Mutations in a nanobody designed against an HTH cro/C1-type domain-containing protein

The target was an HTH cro/C1-type domain-containing protein, or possibly one domain of it: MMKSHPHPGELLREDVLLPLGIEVTDAAQRLGMSRTALSRVINGHAGISPDLAIRLERAGVSTARFWMALQTNYELSRAEQRGQPAVQRLQAA

The starting nanobody, numbered sequentially along its chain, was: EVQLVESGGGLVQAGGSLRLSCAASGFTVSLHLTYWYRQAPGKQRVVVASIRRSGSTDYSNSVKGRFTISRDNAKNTVYLQMNSLKPEDTAVYYCARWELSGGEFTLHWGQGTQVTVSS

Predicted starting complex, target first:
Amino acid sequence: MMKSHPHPGELLREDVLLPLGIEVTDAAQRLGMSRTALSRVINGHAGISPDLAIRLERAGVSTARFWMALQTNYELSRAEQRGQPAVQRLQAA
Amino acid sequence: EVQLVESGGGLVQAGGSLRLSCAASGFTVSLHLTYWYRQAPGKQRVVVASIRRSGSTDYSNSVKGRFTISRDNAKNTVYLQMNSLKPEDTAVYYCARWELSGGEFTLHWGQGTQVTVSS
């Protein structure tokens, strides 16, 4: 079931970093990653990795499962938009 | 309390236009990422448009070029202008936002407004 299309980096930028007034360089340092890597995530050019999801949880921002669910939903929604070929069932029942 | 109330839906002929409104209370719309979702009969709820704190916008491919999300900060209201409507745009439309409180995200949305596009 697809519940959301938005890239989860958008939520990280718009509902975590900006409201807290945390600059990308500072956030990247606290999350143990390069500024460039974090920038790609919050601008929608890279996904939230399991490592980042865990670090966000440890940083007090929701759970790793929440972030991974958002990433999964985003990836599934994009794959649905690309379309799929006809697929035959693997099991009878 | 975060509340979102959608309005402006109705019956319109294909090719027509409608403007939806999302009156917000309990938060300032200019300070938050806000979405428009829609749910067609028998289908899952999907996002069609978003507006960021900066005012920049994004759209799903199915509505790009036809729909425009905007906001009026003085009225604390988000809008969805829908042009060149098609029967496949028939759905209940919701506005929504995420709230981070106590280390948890909650998705807030309204009751929705029905849009029906006749051929």
């Amino acid at each position: 079931m697809m519940k959301s299309h938005p890239h989860p980096g958008e939520l990280l930028r718009e509902d975590v970093l900006l409201p807290l007034g945390i600059e990308v360089t500072d956030a990247a340092q606290r999350l143990g990653m390069s500024r460039t890597a974090l920038s790609r995530v919050i601008n929608g050019h890279a996904g939230i990795s399991p490592d980042l999801a865990i670090r966000l949880e440890r940083a007090g921002v929701s759970t790793a499962r929440f972030w991974m669910a958002l990433q999964t939903n985003y990836e599934l929604s994009r794959a649905e938009q690309r379309g799929q070929p006809a697929v035959q069932r693997l099991q009878a029942a | 309390e975060v509340q979102l109330v959608e309005s402006g839906g109705g019956l319109v002929q294909a090719g027509g236009s409608l403007r939806l409104s999302c009156a917000a209370s309990g938060f300032t719309v200019s300070l938050h990422l806000t979405y428009w979702y829609r749910q067609a009969p028998g289908k899952q709820r999907v996002v069609v448009a978003s507006i960021r704190r900066s005012g920049s916008t994004d759209y799903s491919n199915s509505v790009k070029g036809r729909f425009t999300i905007s906001r009026d900060n003085a009225k604390n209201t988000v809008y969805l202008q829908m042009n060149s409507l098609k029967p496949e745009d028939t759905a209940v439309y919701y506005c929504a936002r995420w709230e981070l409180s106590g280390g948890e995200f909650t998705l807030h949305w309204g009751q929705g407004t029905q849009v029906t596009v006749s051929s």

All structures and outcomes here were computed predictions, and none was checked by experiment.

1. The p.Leu100Phe mutation in CDR3 came out ahead of the starting design in the prediction and became the baseline. Leu100 had only grazed target Asp15, Val16 and Val61, whereas the phenyl ring settled against both valines, probably filling that hydrophobic patch better. Elsewhere, binder Val46, Val47 and Asp58 picked up contacts with the target's N-terminal residues, and Phe105 let go of target Asp15.

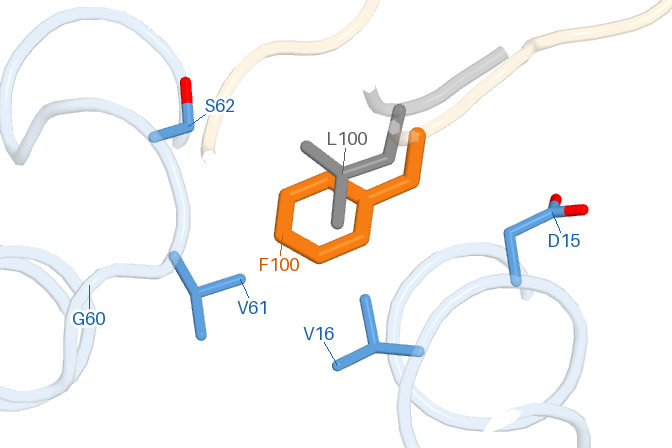
The p.Leu100Phe site, with the old side chain in gray, the new one in orange, and target residues including Val16 and Val61 in blue. Each close-up shows one of several predicted models, with close polar atoms joined by dashes; some don't hold up in repeat predictions, and the text doesn't count them.

2. Combining p.His32Leu + p.Gly103Tyr + p.Glu104Asp put the candidate far behind the baseline. It could not be placed reliably on the target. In the baseline, His32 in CDR1 had brushed target Asp15, while in CDR3 Gly103 had formed a main-chain hydrogen bond with target Ser62 and Glu104 had lacked a steady partner. A bulky tyrosine may have disrupted that bond, but the mutations' effects could not be separated.

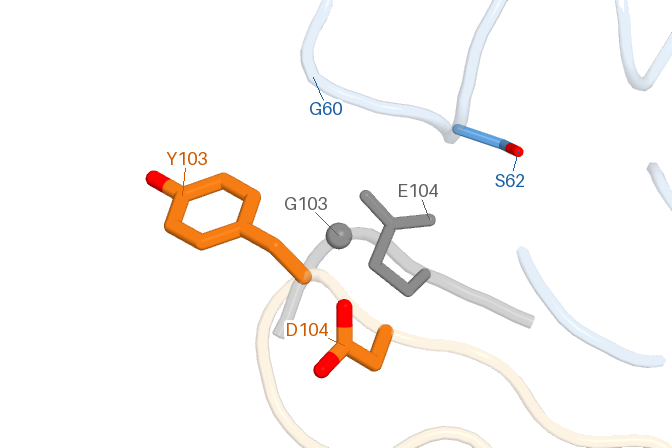
The p.Gly103Tyr + p.Glu104Asp mutations laid onto the baseline pose, with target Gly60 and Ser62.

3. The candidate carrying p.Asp58Tyr + p.Phe100Met + p.Phe105Tyr also fell far behind, and no dependable complex emerged. Asp58 in CDR2 had engaged target Met1 and Met2, hydrogen-bonding to the latter's backbone. The CDR3 phenylalanines together had covered target Leu11, Val16, Val61, Ser62, Phe66 and Trp67. Disturbing either region might have accounted for the loss.

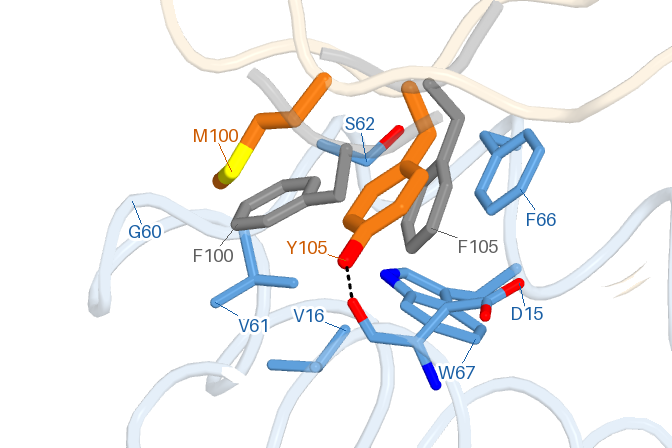
The p.Phe100Met + p.Phe105Tyr mutations with target Val16, Val61, Phe66 and Trp67.

4. With p.Arg52Lys in CDR2, the prediction was about level, and the baseline stayed. Lysine lay against target Glu10 and Glu14 as arginine had, still near the like charge of target Arg13, but made no salt bridge to Glu10. Some contacts with the target's N-terminus also lapsed. The salt bridge therefore seemed dispensable, at least while the positive charge remained.

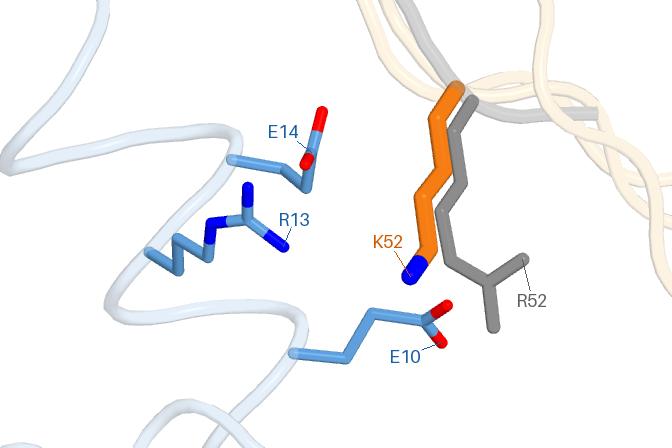
The p.Arg52Lys site beside target Glu10, Arg13 and Glu14.

5. On its own, p.Phe105Gln in CDR3 landed far behind the baseline. Phe105 had rested on target Leu11, Val16, Ser62, Phe66 and Trp67, and with glutamine the nanobody had no trustworthy placement. A polar amide was presumably a poor partner for this largely aliphatic and aromatic surface.

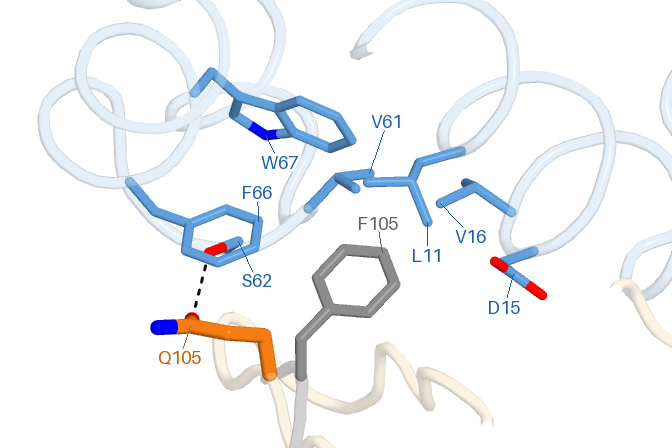
The p.Phe105Gln site with target Leu11, Val16, Phe66 and Trp67.

6. The prediction placed p.Trp98Met, also in CDR3, far behind. The indole had leaned on target Leu11 and Phe66, and without it the docking became uncertain. Methionine kept the hydrophobic character, which suggested that the breadth and rigidity of the ring mattered too.

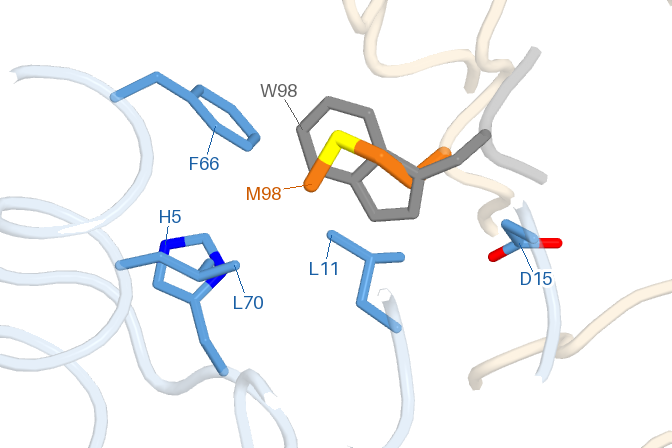
The p.Trp98Met site with target Leu11, Phe66 and Leu70.

7. The p.Arg52Tyr candidate came out behind the baseline. Tyrosine preserved the packing against target Glu10 and Glu14 and replaced the Glu10 salt bridge with a hydrogen bond. Since lysine had given up that bridge at no evident cost, the likelier problem was the loss of positive charge or flexibility beside the glutamates.

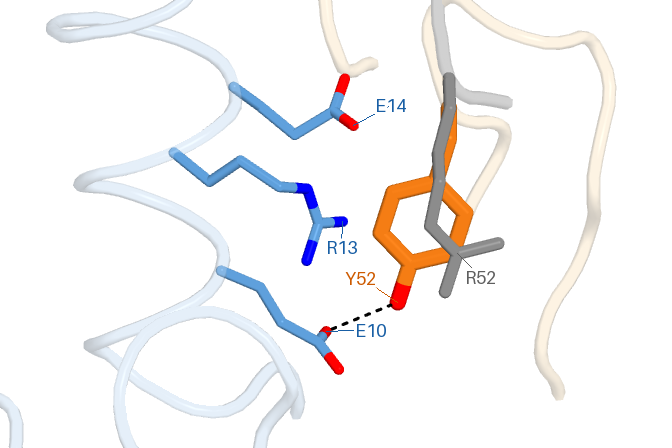
The p.Arg52Tyr mutation alongside target Glu10, Arg13 and Glu14.

8. In CDR1, p.Leu33His trailed the baseline. Histidine touched target Glu10 and Glu14 just as leucine had, so the contacts did not explain the setback. The more polar side chain gained no hydrogen bond to either carboxylate.

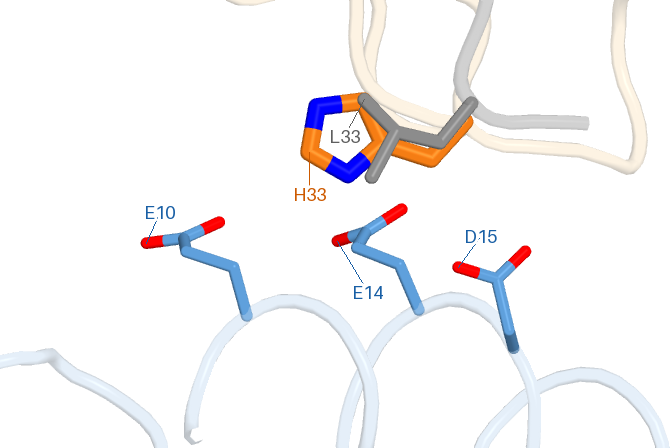
The p.Leu33His site with target Glu10, Glu14 and Asp15.

9. Together, p.Arg52Lys + p.Glu104Ile + p.Phe105Ile came out ahead, and all were carried into the new baseline. Lys52 kept target Glu14 but left Glu10, and Ile104, like the glutamate before it, had no lasting contact. Ile105 gave up target Val16 while holding Leu11, Ser62, Phe66 and Trp67. Binder Tyr35 gained a hydrogen bond to target Glu10 and Trp98 reached target Asp15 and Leu70, although Asp58 lost target Met1. The gain may have come from this wider adjustment, and the comparison could not credit any one mutation.

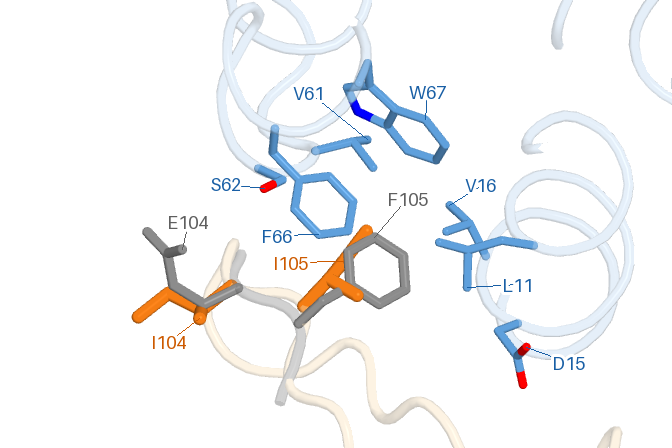
The p.Glu104Ile + p.Phe105Ile mutations with target Leu11, Ser62, Phe66 and Trp67.

10. Against the new baseline, p.Phe100Ile dropped far behind. Phe100 had by then spanned target Val16, Leu20 and Val61, and the isoleucine candidate yielded no convincing complex. Leucine had allowed docking in the starting background, so isoleucine's branching next to the backbone may have added to the cost of losing the ring.

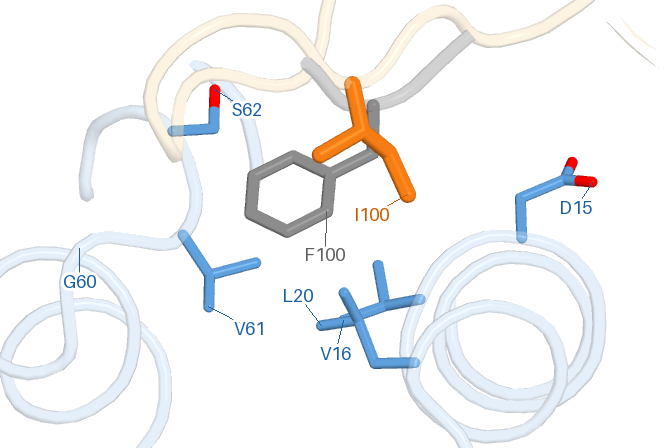
The p.Phe100Ile site with target Val16, Leu20 and Val61.

11. The p.Lys52Phe mutation left the candidate far behind in the prediction. The ring lay against target Glu10 and Glu14, but binder Leu33 lost its contact with Glu10, Tyr35 lost its hydrogen bond to the same residue, and Val47 parted from target Met2. As with tyrosine, an uncharged aromatic ring appeared to suit this acidic patch less well than a flexible, basic side chain.

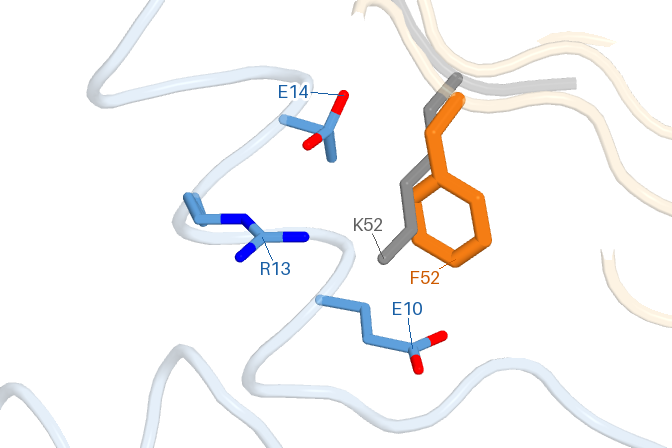
The p.Lys52Phe site next to target Glu10, Arg13 and Glu14.

12. The reversion p.Ile105Phe came out behind, so isoleucine stayed. Phenylalanine regained target Val16, yet target Met2 lost its packing with binder Val47 and Asp58 and its main-chain hydrogen bond with Tyr59. Val47 met target His5 instead. This isolated a benefit of Ile105 in this background, perhaps because the smaller residue let CDR3 and the contacts at the target's N-terminus fit at the same time.

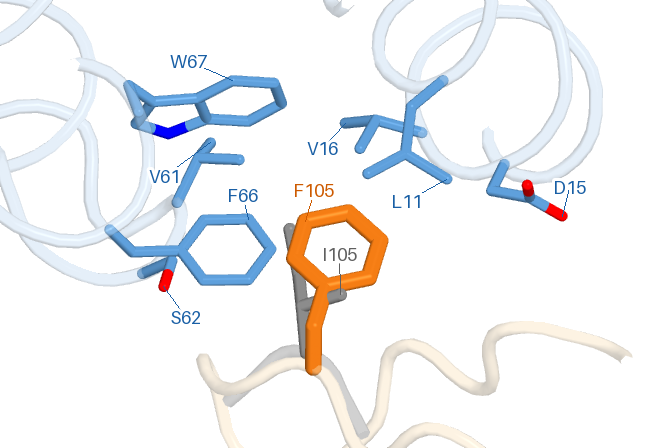
The p.Ile105Phe mutation with target Leu11, Val16, Phe66 and Trp67.

13. Adding a hydroxyl through p.Phe100Tyr sent the candidate far behind the baseline. Its position on the target could not be predicted with confidence. Phe100 had faced the nonpolar side chains of target Val16, Leu20 and Val61, which probably offered the hydroxyl too little room or no hydrogen-bonding partner.

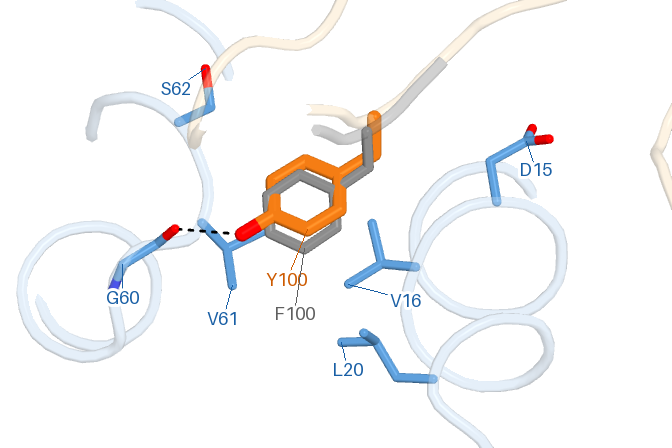
The p.Phe100Tyr site beside target Val16, Leu20 and Val61.

14. The p.Gly103Ala candidate came out far behind and had no reliable binding mode. Gly103 had bonded to target Ser62 backbone to backbone, which alanine could in principle also do. The added methyl may have crowded that close approach, or disfavored a CDR3 conformation readily open only to glycine.

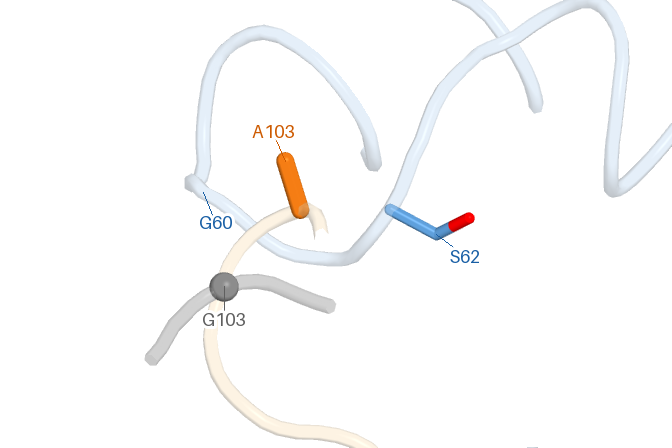
The p.Gly103Ala site with target Gly60 and Ser62.

15. Introducing p.Tyr35Pro in CDR1 put the design far behind. Tyrosine had rested on target Pro6 and hydrogen-bonded to target Glu10, whereas proline scarcely reached Pro6. The nanobody shifted, gaining a hydrogen bond from His32 to target Asp15 and a salt bridge from Lys52 to target Glu10, while Leu33, Val46 and Val47 lost target Glu10, Ser4 and Met2, respectively. The new polar contacts evidently did not compensate, and proline may also have distorted the strand.

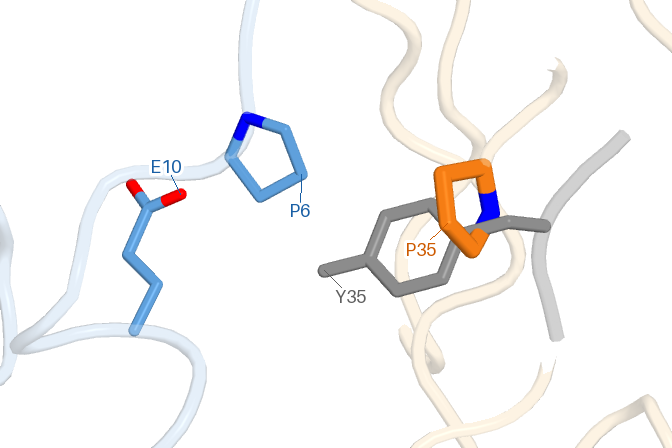
The p.Tyr35Pro site with target Pro6 and Glu10.

16. With p.Leu107Gln in CDR3, the candidate moved ahead in the prediction and became the baseline. Neither side chain made a persistent contact with the target, so the contacts offered no explanation. An indirect effect on the loop was possible.

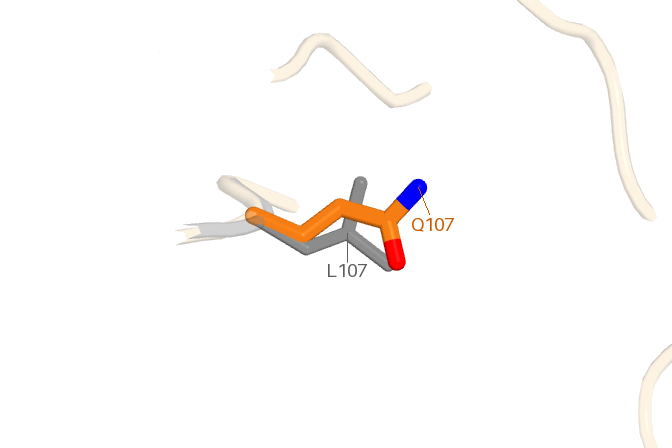
The p.Leu107Gln site, with no target residue close enough to be drawn.

The best design carried p.Arg52Lys + p.Leu100Phe + p.Glu104Ile + p.Phe105Ile + p.Leu107Gln. It came out far ahead of the start, and its interface was predicted with moderate confidence.

Its sequence was: EVQLVESGGGLVQAGGSLRLSCAASGFTVSLHLTYWYRQAPGKQRVVVASIKRSGSTDYSNSVKGRFTISRDNAKNTVYLQMNSLKPEDTAVYYCARWEFSGGIITQHWGQGTQVTVSS

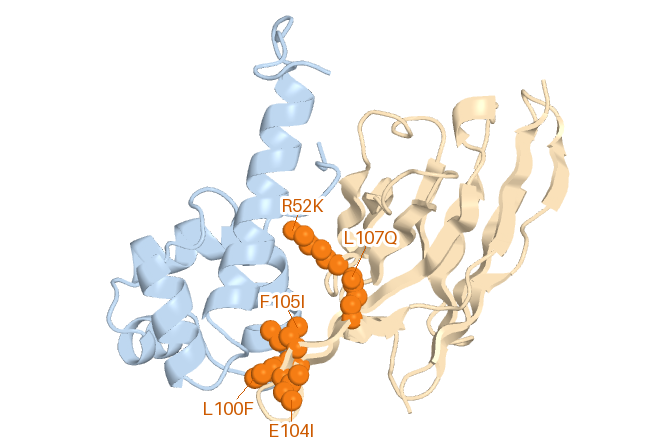
The whole final complex, with the target in pale blue, the binder in pale orange, and side chains that differ from the start as orange spheres.

The predictions favored a closely fitted hydrophobic CDR3: Trp98 against target Leu11, Asp15, Phe66 and Leu70, Phe100 against target Val16, Leu20 and Val61, and Ile105 against target Leu11, Ser62, Phe66 and Trp67, with Gly103 bonding to the Ser62 backbone. At the target's acidic Glu10 and Glu14, they favored Leu33 and either lysine or arginine at binder position 52, with Tyr35 linking target Pro6 and Glu10. Binder Arg53 met target Glu14 and Leu18, and Val46, Val47, Asp58, Tyr59 and Asn61 held the target's N-terminal segment, though none of these was varied alone. Away from the interface, glutamine was preferred to leucine at 107.

By the same predictions, the binder residues to avoid were methionine at 98, isoleucine or tyrosine at 100, even a side chain as small as alanine's at 103, glutamine at 105, tyrosine or phenylalanine at 52, histidine at 33 and proline at 35. The target appeared to reward precise shape on its hydrophobic surface and a flexible positive charge beside its glutamates.